The target was an RNase H family protein from Acetatifactor.

Target sequence: MTVEIYIGSTLRGSAKGIGKGMYIMRARLADGRVHERMAAVEMDGATESRLALYCLRDSLARFQYSCDVRVHTECTYVAAAINSRWPEAWRENGWTTGRRSKVKDSGLWRDILWHLEDTGHTLQAVAGKHEFSFWMRANLPRLYAPRDIFGEVAGEALNPVGDRIGGHPEMCRHGED

Starting minibinder: MLKYYKLYDILEKELKDADPENPKIEKDADIDESKGIVTLRVTIDDDGKRPRTVSATYTFKEAEELLKKL

All structures and binding effects described here were computed, not measured.

The first trial was Y5->H + R41->N. The binder's helical Y5 lay against target M38, W135 and L143, while R41, on its second strand, grazed target H35 and E170. Introducing these swaps decreased predicted affinity, so the start remained the running best. H5 kept only target W135, and N41 had no steady contact. Histidine was probably too polar for this hydrophobic patch.

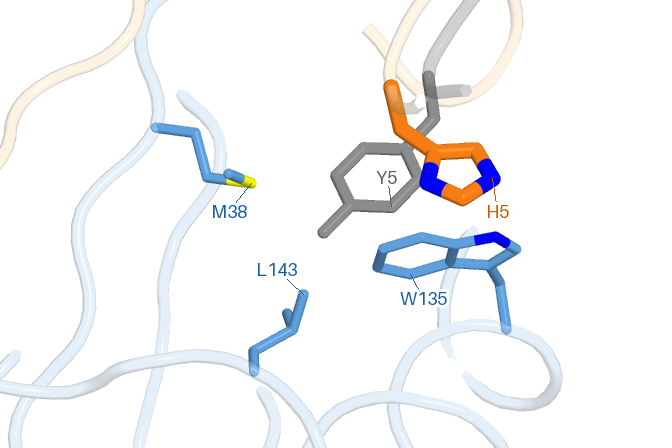
Y5->H beside target M38, W135 and L143, with the old side chain gray, the new one orange and target residues blue. These views use one predicted model apiece and draw its polar contacts as dashes; a bond that most other predictions lack is treated as absent in the text.

Next came N22->K + D28->N. The binder's loop residue N22 touched target P146 and hydrogen-bonded to the R147 backbone. D28, on the binder's first strand, hydrogen-bonded to target H35 and formed a salt bridge with R37. This variant fell far short of the running best in modelled binding and was dropped. Both new residues only brushed the target. Asparagine lacks the charge to pair with arginine, which may explain part of the loss.

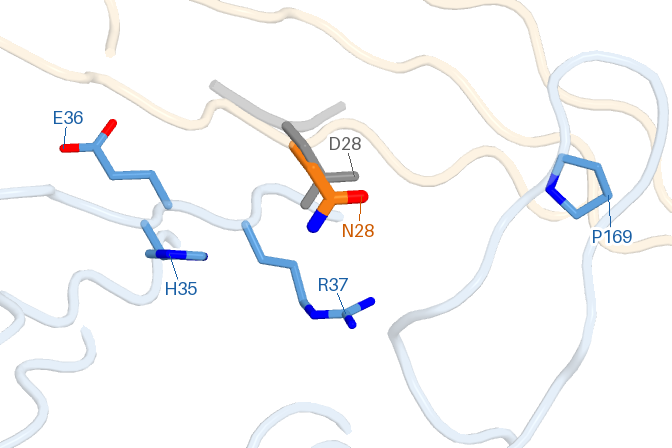
D28->N beside target H35, E36 and R37.

Trial 3 made E26->I + K27->Y on the first strand. E26 had formed a salt bridge with target R62, while K27 touched target M38 and paired with its backbone. Compared with the running best, the variant gained predicted affinity, and both swaps were carried forward. I26 rested against target R37 and R62, Y27 preserved the lysine's contacts, and in the shifted pose binder K24 gained a salt bridge to target D58, though close to the like-charged R62. Isoleucine may suit the arginines' hydrocarbon stems, and both new residues favor strands, but neither swap was tested alone.

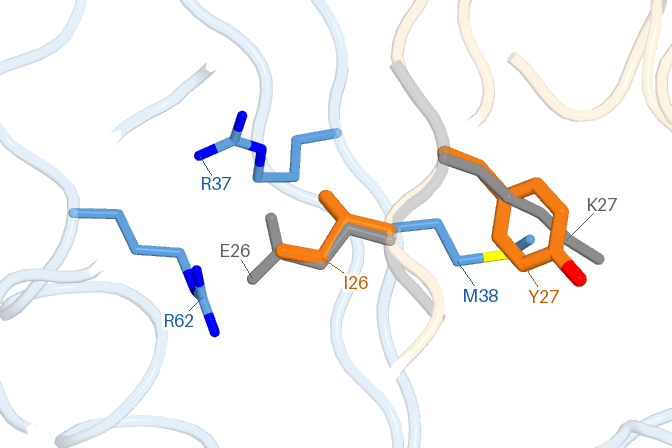
E26->I + K27->Y beside target R37, M38 and R62.

Trial 4 changed the binder's N-terminus with M1->D + L2->F. M1 lay along target E36, R37 and M38, its backbone hydrogen-bonded to E36, and L2 touched target I24, F132 and W135. The bottom line was much poorer predicted binding, and the pair was discarded. D1 lost the methionine's contacts, although F2 kept the leucine's and added target M38. A charge beside this hydrophobic surface was plausibly costly, as the added bulk at position 2 may have been.

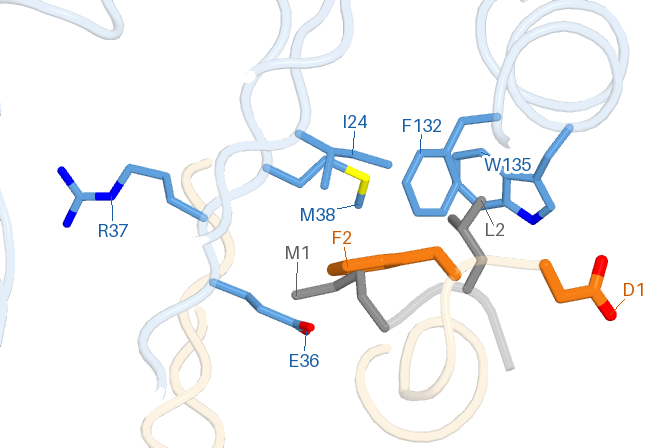
M1->D + L2->F beside target I24, E36, M38, F132 and W135.

Trial 5 was L2->V + Y5->F, where L2 met target I24, F132 and W135, and Y5 met target M38, W135 and L143. The variant was predicted to gain affinity and became the running best. V2 retained target F132 and W135, and F5 kept all the tyrosine's partners. Shedding a hydroxyl may have suited the nonpolar patch, or the smaller valine may have fitted more easily.

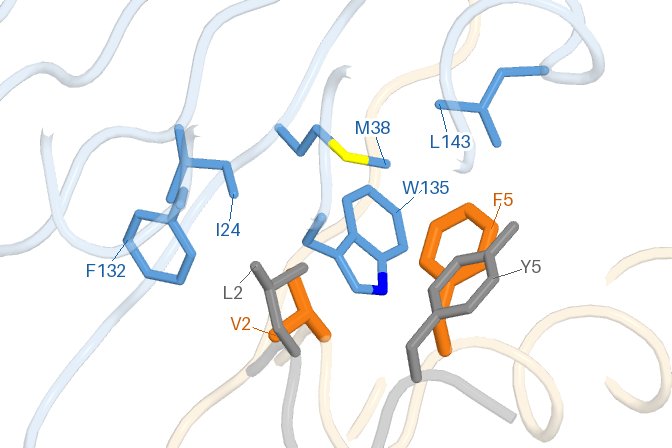
L2->V + Y5->F beside target I24, M38, F132, W135 and L143.

In trial 6, V2->F + D28->Q replaced the valine on target F132 and W135 and the aspartate bonded to target H35 and R37. Introducing them sharply decreased predicted affinity, and neither was kept. F2 touched the same aromatic residues, but Q28 merely leaned on target R37, without the hydrogen bond or salt bridge. Lost charge was again a likely cause, perhaps with crowding at position 2.

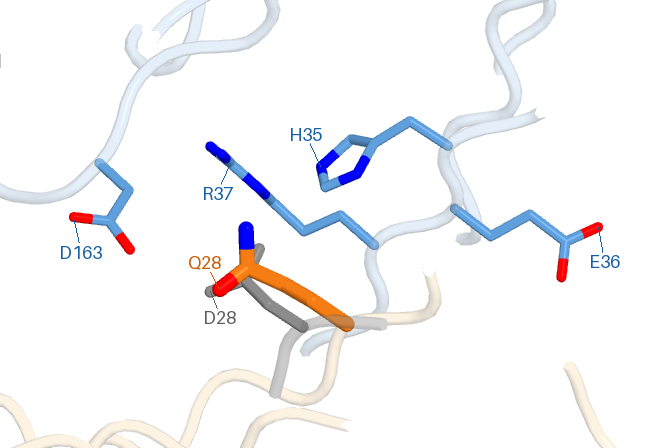
D28->Q beside target H35, E36 and R37.

Trial 7 combined K24->F + R50->P. K24 paired with target D58 near R62, while the binder's loop residue R50 had no lasting contact. This variant roughly matched the running best in computed binding and was not adopted. F24 settled against target A39, R62, P146 and P160, and P50 stayed unengaged. New packing may have offset the lost salt bridge.

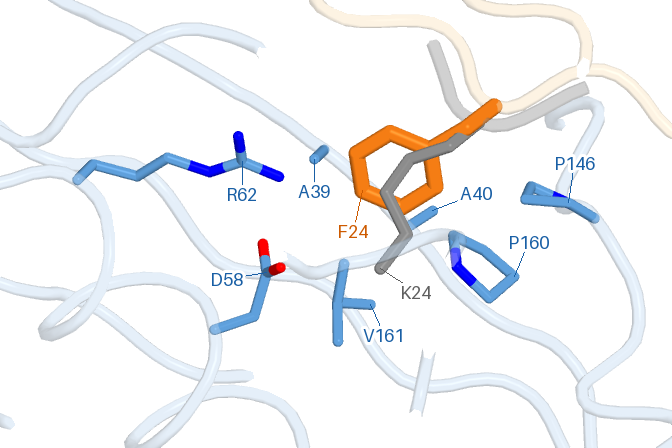
K24->F beside target A39, D58, R62, P146 and P160.

Trial 8 made R41->H + D45->L on the second strand, where R41 sat near the like-charged target R37 and D45 by now had no stable partner. Relative to the running best, predicted affinity hardly changed, and the swaps were set aside. H41 made no steady contact and L45 only skimmed target R62, suggesting that both positions were peripheral.

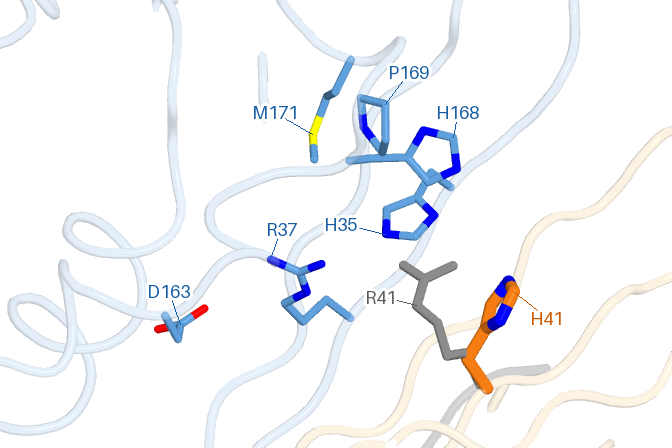
R41->H beside target H35, R37 and D163.

Trial 9, K24->F + S34->A, replaced the lysine paired with target D58 and a loop serine that had no regular contact. The upshot was essentially unaffected binding in the prediction, so the running best stood. F24 lay against target A39, R62, P146 and L158, while binder A34 remained free. Trading charge pairing for packing again appeared to be an even exchange.

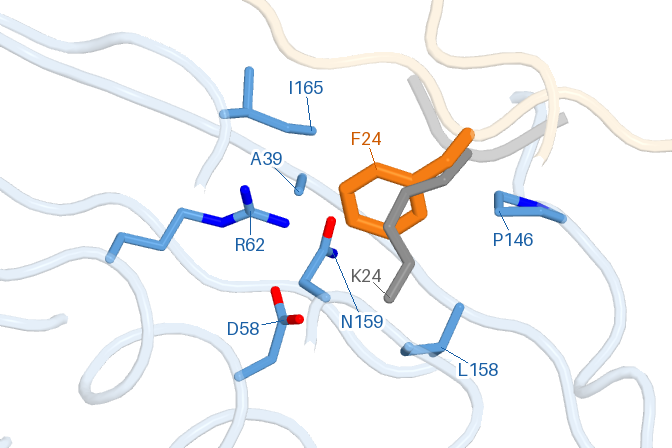
K24->F beside target A39, D58, R62, P146 and L158.

Trial 10 was P23->F + I31->N. The loop residue P23 touched target Y144 and hydrogen-bonded to it through its own backbone, while I31, on the first strand, paired with the backbone of target V34. The variant was expected to keep about the same affinity and was not retained. Both new residues preserved those contacts, presumably because backbone bonds depend little on the side chain. Binder N22 lost its hold on target P146 and R147 at no evident net cost.

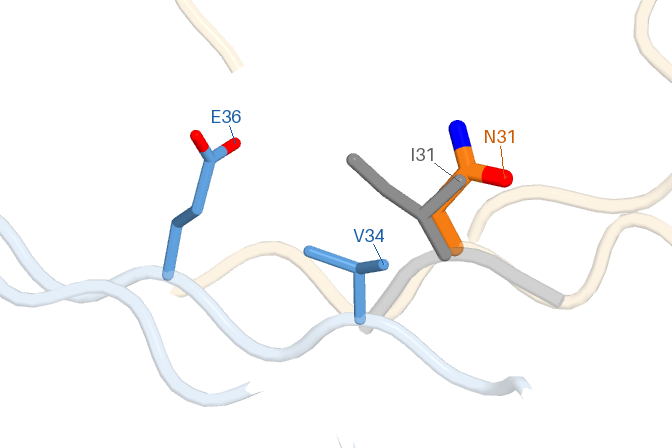
I31->N beside target V34 and E36.

Trial 11 brought M1->I + A29->S. M1 touched target I24, E36, R37 and M38, and A29, on the first strand, paired with the backbone of target E36. Introducing the swaps left predicted affinity about unchanged, and they went no further. I1 reproduced the methionine's contacts, and S29 kept its pairing while adding a backbone hydrogen bond to target H35. Another hydrophobic residue apparently sufficed at position 1.

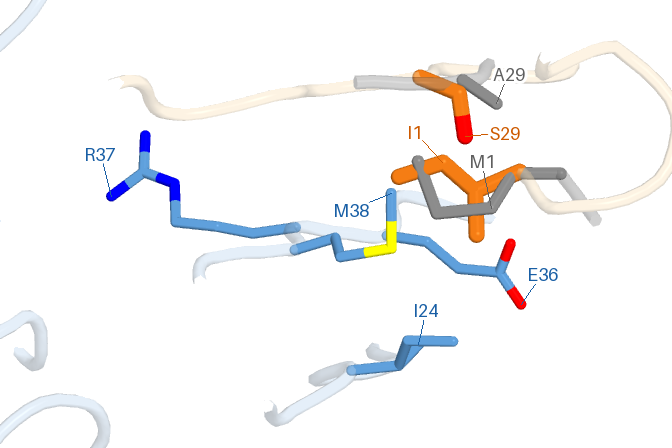
M1->I + A29->S beside target I24, E36, R37 and M38.

In trial 12, F5->W + P51->T altered the ring on target M38, W135 and L143 and a loop proline with no steady partner. This binder performed about level with the running best in modelled binding and did not replace it. W5 covered the same residues and T51 engaged none, so the patch seemed to accept a larger ring without rewarding it.

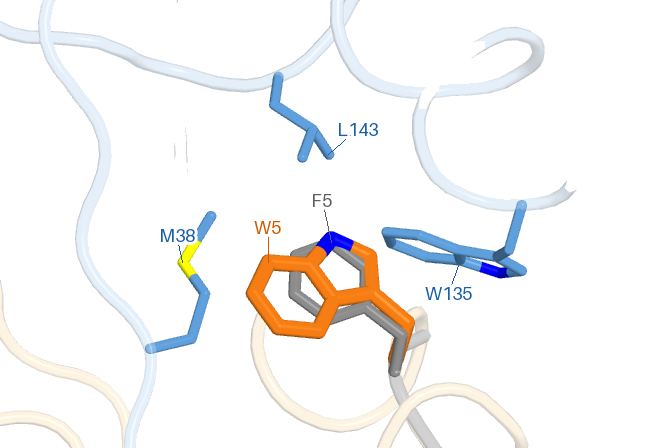
F5->W beside target M38, W135 and L143.

Trial 13 was V2->I + I31->W. V2 sat on target F132 and W135, and I31 paired with the backbone of target V34. Against the running best, which stayed in place, there was no clear change in predicted affinity. I2 kept the valine's partners, while W31 added packing against target V34 and a hydrogen bond to E36. The contacts do not explain why these additions brought no gain.

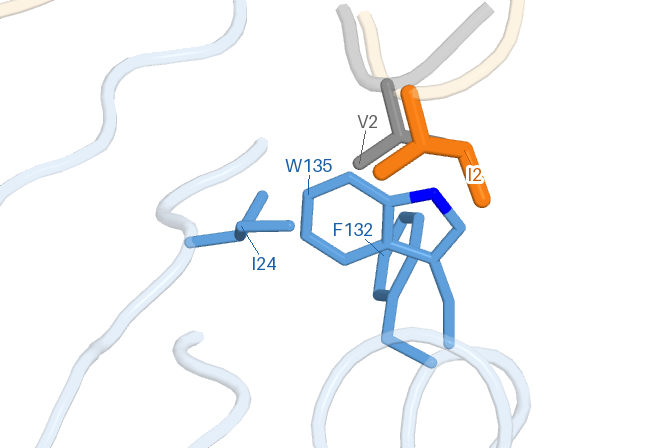
V2->I beside target I24, F132 and W135.

Trial 14 made D28->N + I31->D, changing the aspartate that held target H35 and R37 and the isoleucine paired with target V34. The result was far poorer predicted binding, and the pair was rejected. No reliable bound arrangement emerged, so new contacts could not be read. Neutralizing position 28 was again a suspect, and aspartate, a poor strand former, may have weakened the pairing at 31.

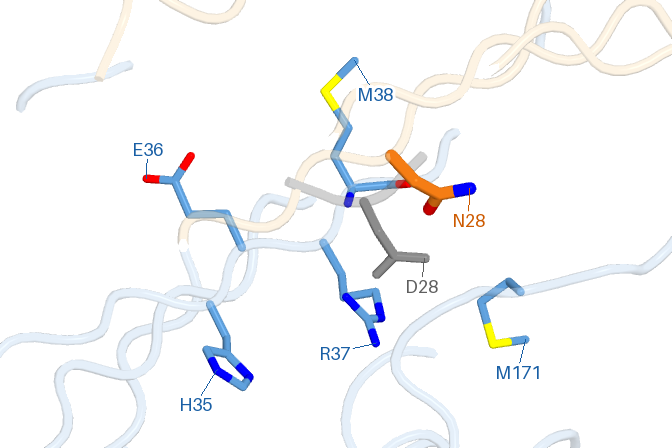
D28->N with target H35, E36 and R37.

Trial 15, K24->L + R52->W, replaced the lysine bridging to target D58 and a third-strand arginine with no lasting contact. The variant was predicted to hold roughly the affinity of the running best and was left behind. L24 just reached target R62 and P146, and W52 found no partner. Relief from repulsion by target R62 may have balanced the lost salt bridge.

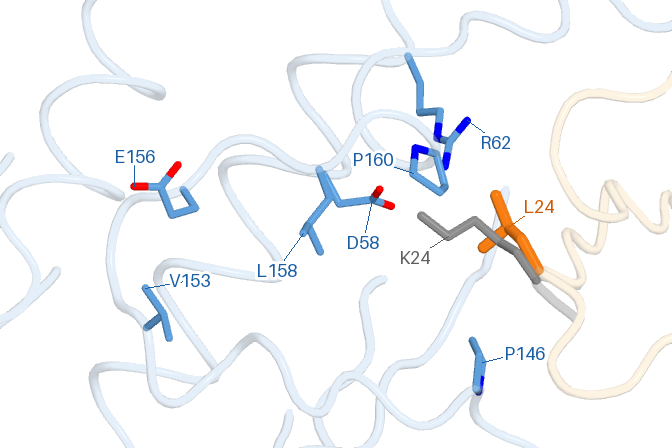
K24->L beside target D58, R62 and P146.

Trial 16 paired F5->I + D28->E. F5 lay on target M38, W135 and L143, and D28 bonded to target H35 and R37. Introducing both left computed affinity much the same, and the running best was kept. I5 still met target W135 and L143, and E28 preserved both the hydrogen bond and the salt bridge. Set beside the asparagine and glutamine variants, this suggested that charge mattered more than length at position 28.

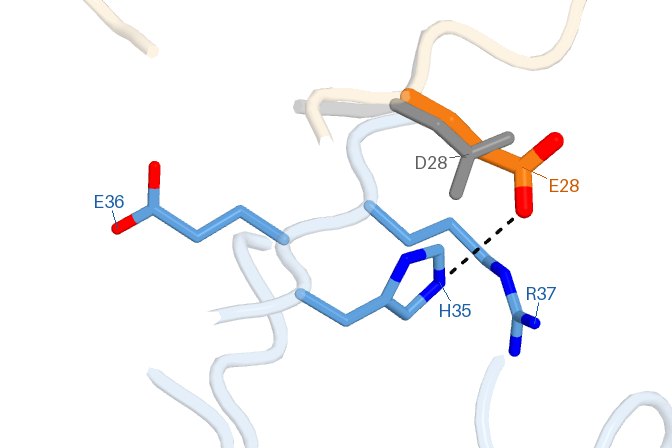
D28->E beside target H35, E36 and R37.

Trial 17 was V2->L + Y27->G. V2 touched target F132 and W135, while Y27 lay against target M38 and paired with its backbone. This variant greatly underperformed the running best in predicted binding and was dropped. L2 reached only target F132, G27 lost the backbone pairing, and binder K24 lost its salt bridge. Since leucine had served at position 2 earlier, the likelier cause was flexible glycine loosening the strand.

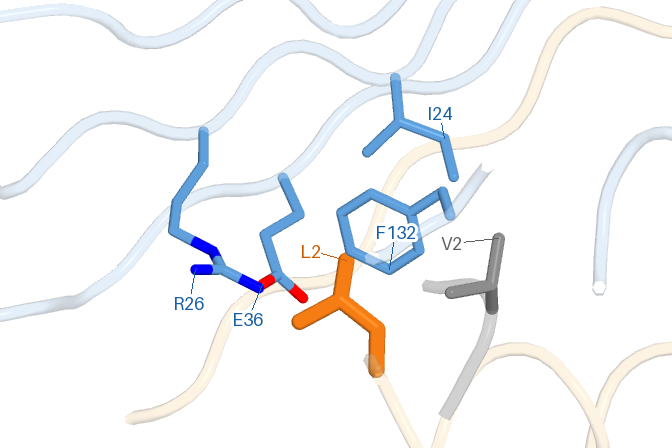
V2->L near target I24 and F132, with the old binder laid onto the new pose.

Trial 18 made R41->K + T53->K. R41 sat close to target R37, and T53, on the third strand, grazed target H174. Compared with the running best, the variant showed no real change in predicted affinity and was not taken up. Both lysines formed salt bridges with target D163, perhaps gaining too little to outweigh the cost of shedding water.

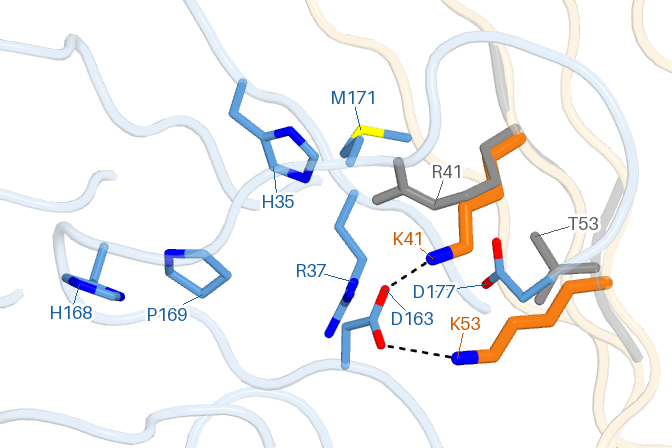
R41->K + T53->K beside target R37 and D163.

The overall best came from trial 5. It carried L2->V + Y5->F + E26->I + K27->Y, had a confidently modelled interface, and was predicted to bind far better than the start.

Final design: MVKYFKLYDILEKELKDADPENPKIIYDADIDESKGIVTLRVTIDDDGKRPRTVSATYTFKEAEELLKKL

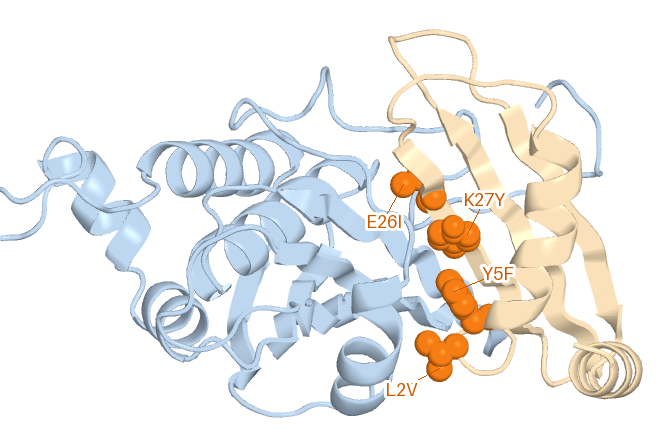
The final complex, with the target pale blue, the binder pale orange and side chains that differ from the start as orange spheres.

For this target, the predictions favored a binder strand whose positions 27, 29 and 31 pair with the backbone of target M38, E36 and V34. Along it, they favored the strand-forming combination of I26 and Y27 and an acidic residue at 28, facing target H35 and R37. They also favored hydrophobic cover for target I24, M38, F132, W135 and L143: methionine or isoleucine at binder position 1, valine or isoleucine at 2, and phenylalanine, tryptophan or isoleucine at 5. Binder positions 23, 24 and 41 accepted varied side chains without gain.

The predictions argued against a neutral amide at 28, glycine at 27, aspartate at 1 and histidine at 5, and possibly phenylalanine at 2 and aspartate at 31. Because swaps always came in pairs, each single-position preference remains an inference.